The site on bacterial ribosomal protein bL17 posed a problem of mixed chemistry. Its helices present arginines and a lysine, which favor water or polar partners, beside nonpolar side chains that favor burial. A nanobody had to accommodate both.

Target sequence: MRHLRTGKKLGRTSKHRIAMTRNLVTSLIDEERVRTTLAKAKEVRRHAERIITIGRKGTLHARRLAAAYLMTPASVKKLIETIGPRYKDRPGGYTRILRLPPRPGDAAPMAFLELVDRDDSREKARQERRQKKQEAQGEQKTAS

Starting nanobody: EVQLVESGGGLVQAGGSLRLSCVASGIEVEYYVLAWYRQPPGNERDWVATISPERTFYADSVKGRFTVSRDNAKNTLYLQMNSLEPEDTATYYCWDFWNNIWGQGTLVTVSS

Predicted starting complex, target first:
């Protein structure tokens, strides 16, 4: 008794795949880098790029659309207040994929998915250290 | 194949109500981020409302008058529109954020 060919197989795994992707995009916004399989990185990248494009607009409706997708309020805040402004003048290409050695066990291809110009806290700390070093050298050199 | 089909548009007097439907295939509306947009004649497409598994959000211009909902058993997204105004005249679209798929739209005309 065959009534119909199933054309909606996606449904039995959709819940987990969608939740995983939303969580990975949320983590990418929060940490600016995630480690995952290469296949997942490529899939997630498309969603991440769209979310960042939305975040660049900075409008109330952009915040609300982002809040519907991202899993935490903190990630929405970071997207709108930090990441969006960072890429305000960039028309796209906010992410890159860096391949990693295969995972032990199943040899799955692995990758980082990260933001271009990520980790401005490290850049800020480096800039602050350079400034403090210059200031310290200038204070010593006031005797010179 | 993902498809979204809107229906329920028509002519309605100001102050009236209308319910739009968006029947989905190839996705499960329960798990997706879906939205309603509208395009007034001669204008850009504007965001109306968004629904996710956890939350709903509305544009300020429709808040309190419009309600987005879904029927998971029918795999259908709804937009209940109350207290309609002539400024609500537009073609209404449903949108699937995940696949970036739009329906063909349904026209709503609100007369004075």
């Amino acid at each position: 008794m065959r009534h119909l060919r199933t054309g909606k197989k996606l449904g039995r795994t959709s819940k987990h795949r969608i939740a995983m992707t939303r969580n990975l995009v949320t983590s990418l916004i929060d940490e600016e880098r995630v480690r995952t399989t290469l296949a997942k990185a490529k899939e997630v990248r498309r969603h991440a790029e769209r979310i960042i494009t939305i975040g660049r607009k900075g409008t109330l409706h952009a915040r609300r659309l982002a809040a519907a997708y991202l899993m935490t309020p903190a990630s929405v805040k970071k997207l709108i207040e930090t990441i969006g402004p960072r890429y305000k003048d960039r028309p796209g290409g906010y992410t890159r994929i860096l391949r990693l050695p295969p995972r032990p066990g199943d040899a799955a291809p692995m990758a980082f998915l990260e933001l271009v110009d990520r980790d401005d806290s490290r850049e800020k700390a480096r800039q602050e250290r350079r400034q403090k070093k210059q200031e310290a050298q200038g204070e010593q050199k006031t005797a010179s | 194949e993902v498809q979204l089909v809107e229906s329920g548009g028509g002519l309605v007097q100001a102050g009236g109500s209308l319910r739009l439907s968006c029947v989905a295939s190839g996705i499960e509306v329960e798990y997706y981020v879906l939205a309603w947009y509208r395009q007034p004649p001669g204008n850009e497409r504007d965001w109306v409302a968004t629904i996710s598994p956890e939350r709903t959000f509305y544009a300020d211009s429709v808040k309190g008058r419009f309600t987005v909902s879904r029927d998971n058993a029918k795999n259908t997204l709804y937009l209940q529109m109350n207290s309609l105004e002539p400024e609500d005249t537009a073609t209404y679209y449903c949108w699937d954020f995940w696949n970036n798929i739009w329906g063909q739209g349904t026209l709503v005309t609100v007369s004075s």

Residues are numbered sequentially along each chain, not by an antibody scheme. All structures and changes in binding came from computation rather than measurement.

## Mutant 1: Y31P

In terms of predicted binding, Y31P was neither a gain nor a loss relative to the starting design. In CDR1, Tyr31 had rested against the target's Lys15. Proline kept that contact and reached Ile18, while the binder's Glu30 gained a salt bridge to Lys15. These additions brought no clear benefit, and the edit was dropped.

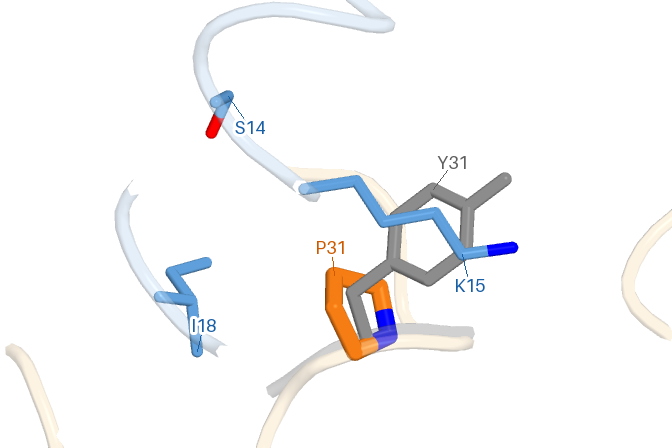
Y31P near the target's Ser14, Lys15 and Ile18, with the old side chain gray, the new one orange and target residues blue. Dashes in these pictures mark polar contacts in a single prediction; the description keeps to bonds found in a majority of the models.

## Mutant 2: W98S

W98S was predicted to bind far more tightly than the starting design. In CDR3, Trp98 had lain against the target's Ile18, Thr21, His47 and Tyr69. Ser98 instead made backbone hydrogen bonds with Arg46, His47 and Arg50, and the binder's Trp95 also reached Arg50. Removing the bulky ring probably let the loop settle against this helix. This became the best design so far.

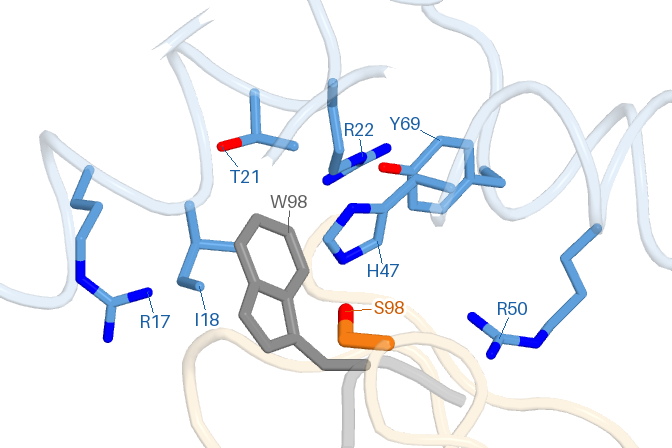
W98S among the target's Ile18, Thr21, His47, Arg50 and Tyr69.

## Mutant 3: N100Q

With N100Q introduced, computed affinity fell below that of the best design so far. Both amides touched the target's Arg50, but the binder's Phe97 lost its backbone hydrogen bond to that arginine. The longer side chain may have displaced CDR3. Asn100 stayed.

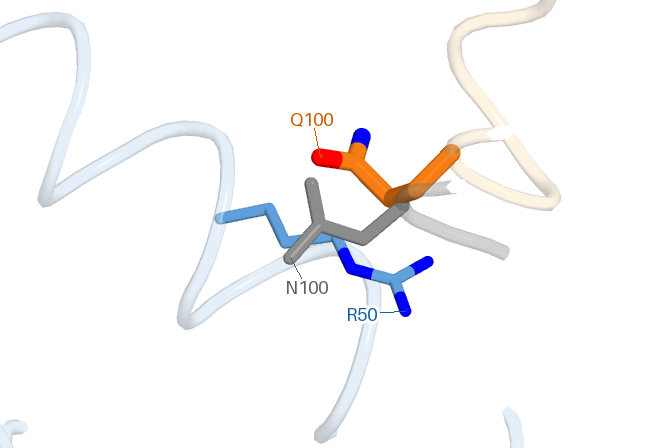
N100Q beside the target's Arg50.

## Mutant 4: Y31D

Y31D seemed to leave predicted affinity lower. Tyr31 now covered the target's Gly11, Ser14, Lys15 and Ile18, whereas aspartate touched only Lys15, without a salt bridge. The binder's Tyr37 also lost a hydrogen bond to the target's His61. Negative charge apparently did not repay these losses, and the mutant was set aside.

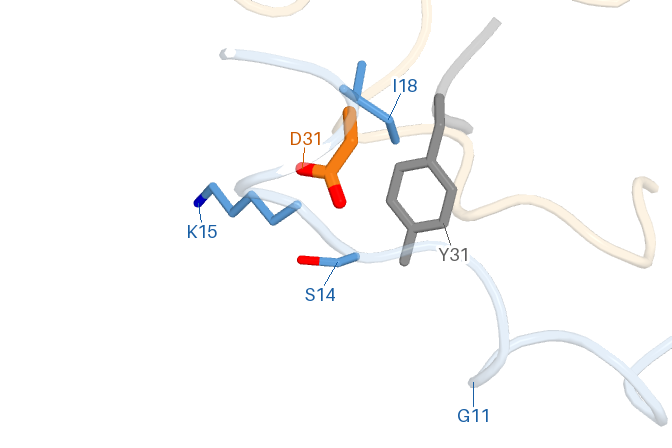
Y31D near the target's Gly11, Ser14, Lys15 and Ile18.

## Mutant 5: Y32F and P53L

Together, Y32F and P53L gave poorer predicted binding. In CDR1, Phe32 met the target's Ile18 as tyrosine had, and in CDR2, Leu53 only grazed Arg22, like proline. The target's Ala68 exchanged contact with the binder's Val33 for Thr50. These small shifts did not explain the decline, and neither edit was kept.

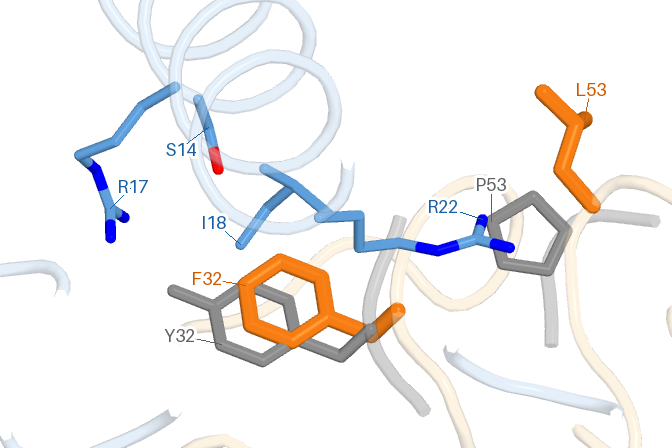
Y32F and P53L near the target's Ile18 and Arg22.

## Mutant 6: F57K and F97V

In modelled binding, F57K with F97V was a large step backward. Phe57 in CDR2 had covered the target's Arg64, Ala67 and Ala68, and Phe97 in CDR3 had nestled among His47, Arg50, Ile51, Ile54 and Tyr69. The mutant could not be placed reliably. Added positive charge near Arg64, lost nonpolar surface, or both could have been responsible. Both rings stayed.

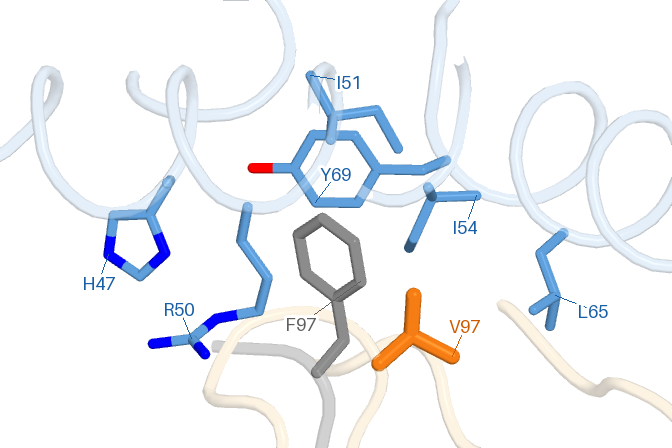
F97V among the target's His47, Arg50, Ile51, Ile54 and Tyr69.

## Mutant 7: R55I

R55I was predicted to bind much more loosely than the best design so far. Despite lying near the target's like-charged Arg22, Arg55 in CDR2 had hydrogen-bonded to the backbone of Ala67 and Leu70. Isoleucine merely leaned on Ala68. Those bonds may have outweighed the repulsion, and arginine was retained.

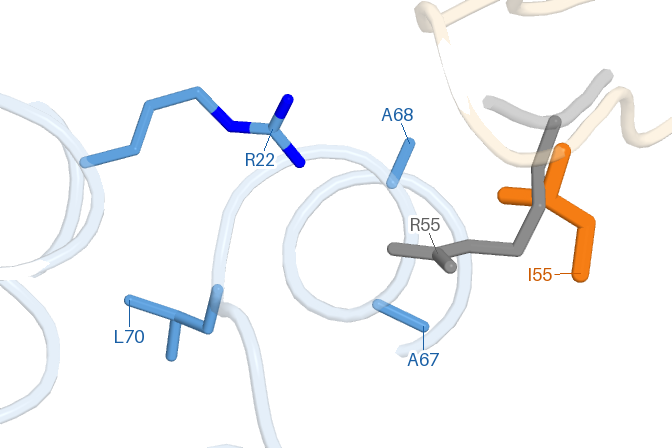
R55I near the target's Arg22, Ala67, Ala68 and Leu70.

## Mutant 8: V33G

With V33G introduced, predicted affinity fell steeply. Val33 in CDR1 had fitted against the target's Ala68 and Tyr69, and with glycine no dependable binding arrangement emerged. Deleting the side chain plausibly left a cavity and loosened the loop. The edit was discarded.

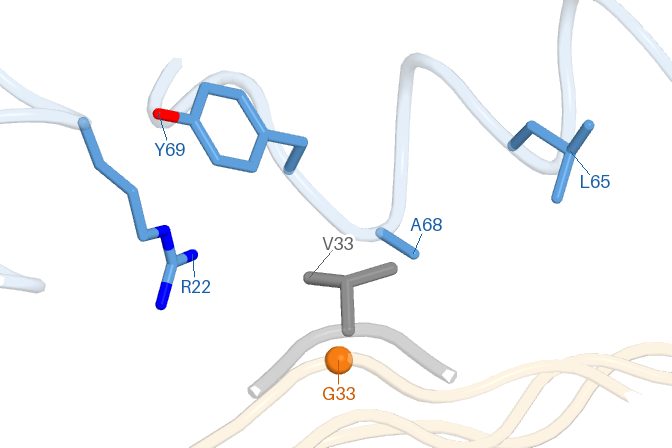
V33G beside the target's Ala68 and Tyr69.

## Mutant 9: S98F

S98F appeared to leave computed affinity lower. Phenylalanine recovered the old tryptophan contacts with the target's Ile18, Thr21, His47 and Tyr69, but gave up the backbone hydrogen bonds of Ser98. An aromatic ring again seemed a poor trade for that close approach, so serine stayed.

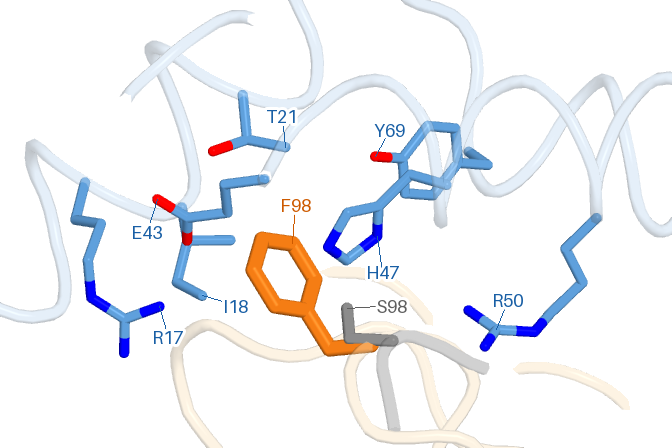
S98F among the target's Ile18, Thr21, His47 and Tyr69.

## Mutant 10: Y32L

The result for Y32L was poorer predicted binding. Tyr32 had pressed against the target's Ile18, which leucine scarcely reached, and the binder's Tyr31 lost contact with Gly11. A flat ring probably spanned this gap better than a branched chain. Tyrosine was kept.

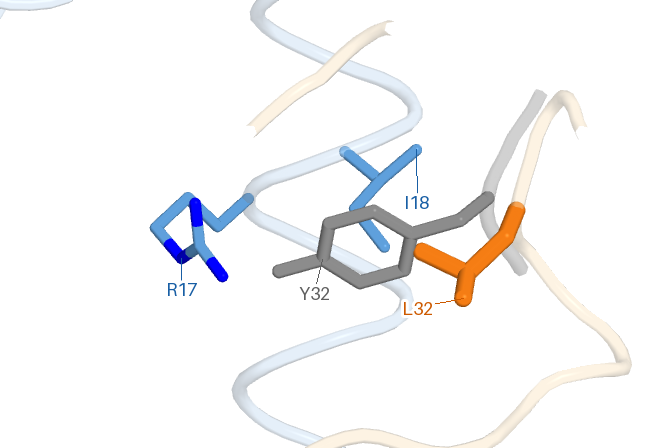
Y32L near the target's Arg17 and Ile18.

## Mutant 11: S98V

In terms of predicted binding, S98V was a step backward. Valine touched the target's His47 but lost the backbone hydrogen bonds of Ser98. The binder's Asn99 gained a hydrogen bond to Arg46, while Trp95 left Arg50. Even a modest branched side chain seemed to disturb the loop, and the edit was rejected.

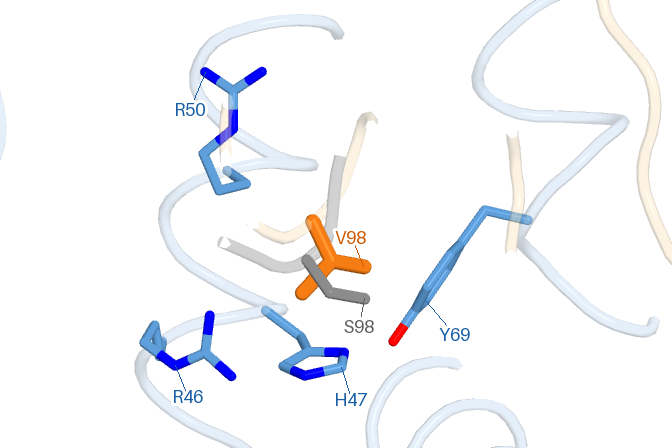
S98V near the target's Arg46, His47 and Arg50.

## Mutant 12: Y31D and T50V

Y31D with T50V was predicted to bind more tightly than the best design so far. Asp31 again kept only the target's Lys15. In CDR2, Thr50 had hardly reached Leu65 and Ala68, whereas valine, with a methyl replacing the hydroxyl, sat against both. Because Y31D alone had been unfavorable on the same background, the gain most likely came from T50V. Both edits were carried forward.

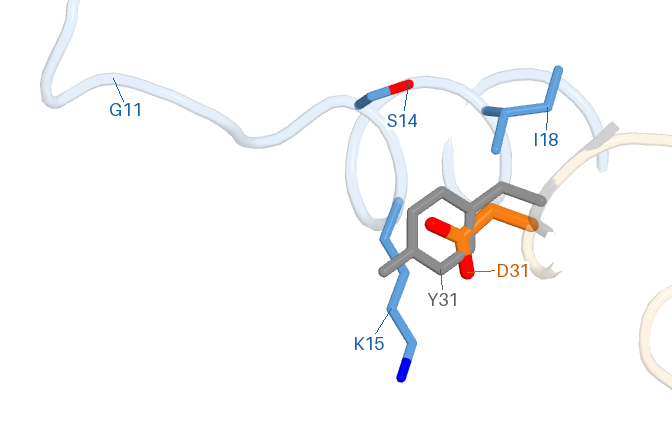
Y31D near the target's Gly11, Ser14, Lys15 and Ile18.

## Mutant 13: S52V

With S52V introduced, modelled affinity dropped sharply from that of the new best design. Ser52 in CDR2 had hydrogen-bonded to the backbone of the target's Ala68. Valine, lacking a hydroxyl, only brushed Ala68 and Arg22, and the binder's Phe57 lost contact with Arg64. This position seemed to need a small polar group, so serine remained.

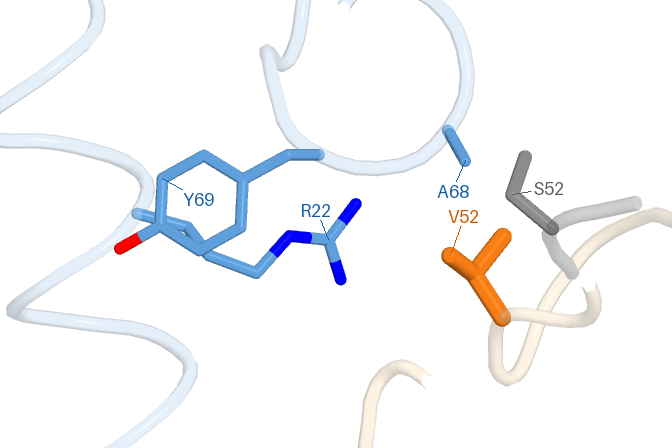
S52V near the target's Arg22, Ala68 and Tyr69.

## Mutant 14: Y32A and P53F

Y32A with P53F seemed to leave predicted affinity lower. Tyr32 had contacted the target's Ile18 and, in this background, hydrogen-bonded to Ser14. Alanine lost the bond and most of the contact. Phe53 skimmed Lys15 where proline had skimmed Arg22, offering little in return. Either edit could have contributed, and neither was kept.

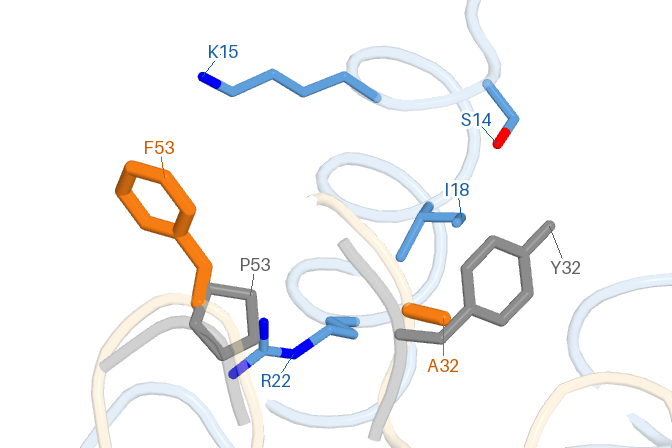
Y32A and P53F near the target's Ser14, Lys15, Ile18 and Arg22.

## Mutant 15: V50N and F97Y

Together, V50N and F97Y gave far poorer predicted binding, with no trustworthy model of the complex. Val50 had met the target's Leu65 and Ala68, and Phe97 its Arg50, Ile51, Ile54 and Tyr69. Each edit brought a polar group to a largely nonpolar contact, so either might have been costly. Both were dropped.

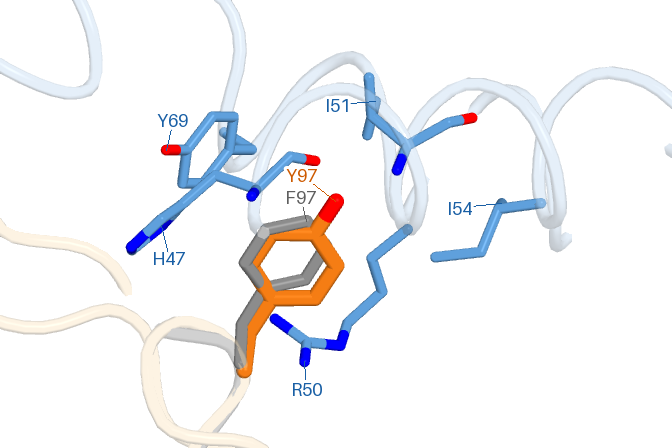
F97Y laid onto the earlier design's pose, among the target's Arg50, Ile51, Ile54 and Tyr69.

## Mutant 16: A59Q and F97Q

In computed binding, A59Q with F97Q was a large step backward, and the mutant's placement was uncertain. Ala59 in CDR2 had made only slight contact with the target's Arg64. Losing the Phe97 ring beside Ile51 and Ile54 was the likelier cause, although the pairing left that unproven. Neither edit was retained.

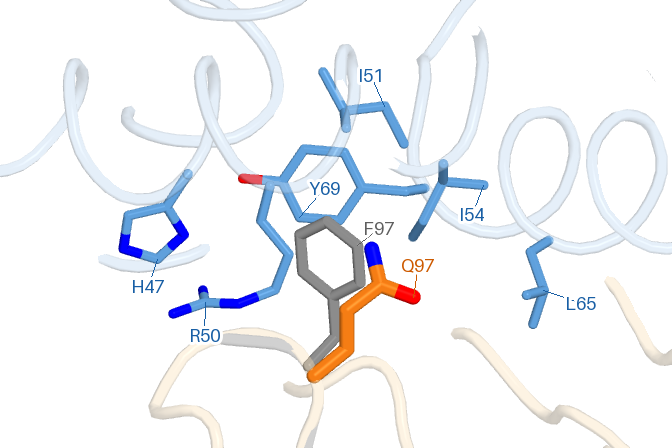
F97Q laid onto the earlier design's pose, near the target's Arg50, Ile51, Ile54 and Tyr69.

## Mutant 17: R55D and F57W

R55D with F57W was predicted to bind far more loosely. Arg55 by now only grazed the target's Ala67, and aspartate found no lasting partner. Trp57 kept Ala67 and Ala68 but lost Arg64, while the binder's Ser52 lost its hydrogen bond to Ala68. Either edit may have unseated CDR2, and both were discarded.

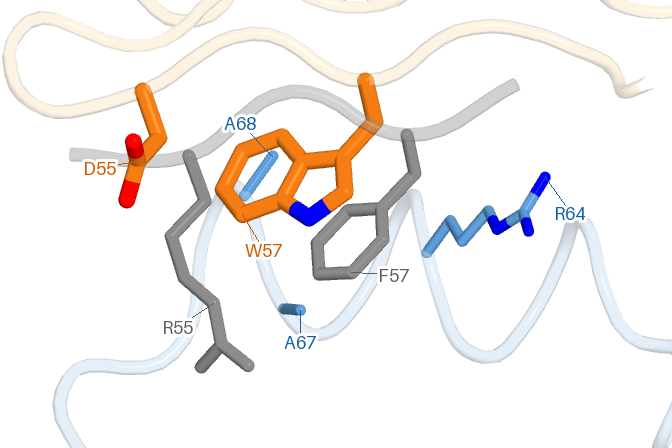
F57W and R55D near the target's Arg64, Ala67 and Ala68.

## Mutant 18: Y32F

With Y32F introduced alone, predicted affinity held steady. Phenylalanine lost the hydrogen bond to the target's Ser14 but lay against both Ser14 and Ile18. The ring therefore seemed to matter more than the hydroxyl. This also cast suspicion on P53L in mutant 5, although that background differed. Tyr32 stayed.

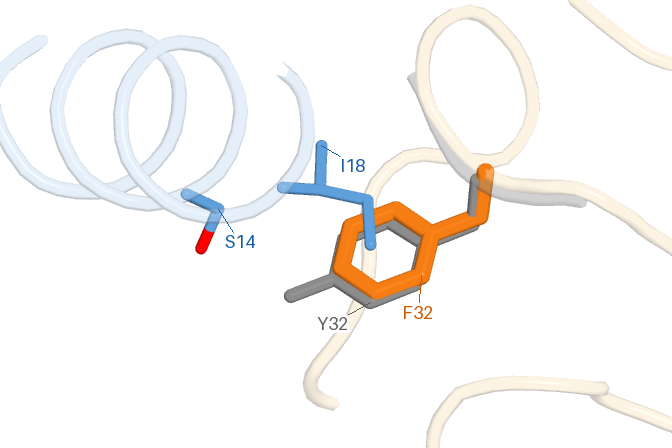
Y32F beside the target's Ser14 and Ile18.

## What the predictions favored

The best design overall was mutant 12, carrying Y31D, T50V and W98S. It was predicted to bind far better than the starting nanobody, with a confidently modelled interface.

Final nanobody: EVQLVESGGGLVQAGGSLRLSCVASGIEVEDYVLAWYRQPPGNERDWVAVISPERTFYADSVKGRFTVSRDNAKNTLYLQMNSLEPEDTATYYCWDFSNNIWGQGTLVTVSS

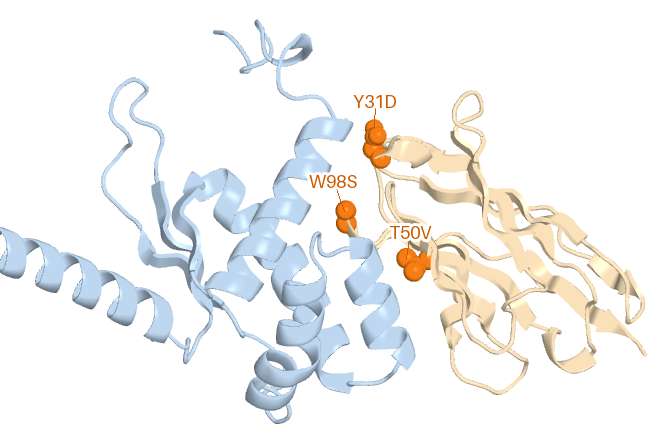
The final complex, with the target pale blue, the binder pale orange and side chains that differ from the start as orange spheres.

Around the target's Leu65, Ala68 and Tyr69, the predictions favored compact nonpolar side chains at binder positions 33 and 50, with Ser52 hydrogen-bonding to the backbone of Ala68. Against the helix bearing His47 and Arg50, they favored a small serine at 98 and asparagine over glutamine at 100. Binder position 32 was best served by an aromatic ring against the target's Ile18.

The binder's Phe57 and Phe97 appeared worth preserving, although each was changed only alongside another edit. Its Glu54 and Asp60 formed salt bridges with the target's Arg22 and Arg64 but went untested.

The predictions argued against bulk or branching at 98, glycine at 33 and nonpolar replacements for Ser52 or Arg55. They gave no support to adding acids simply because the target is basic. Close fit and backbone hydrogen bonds appeared to count for more.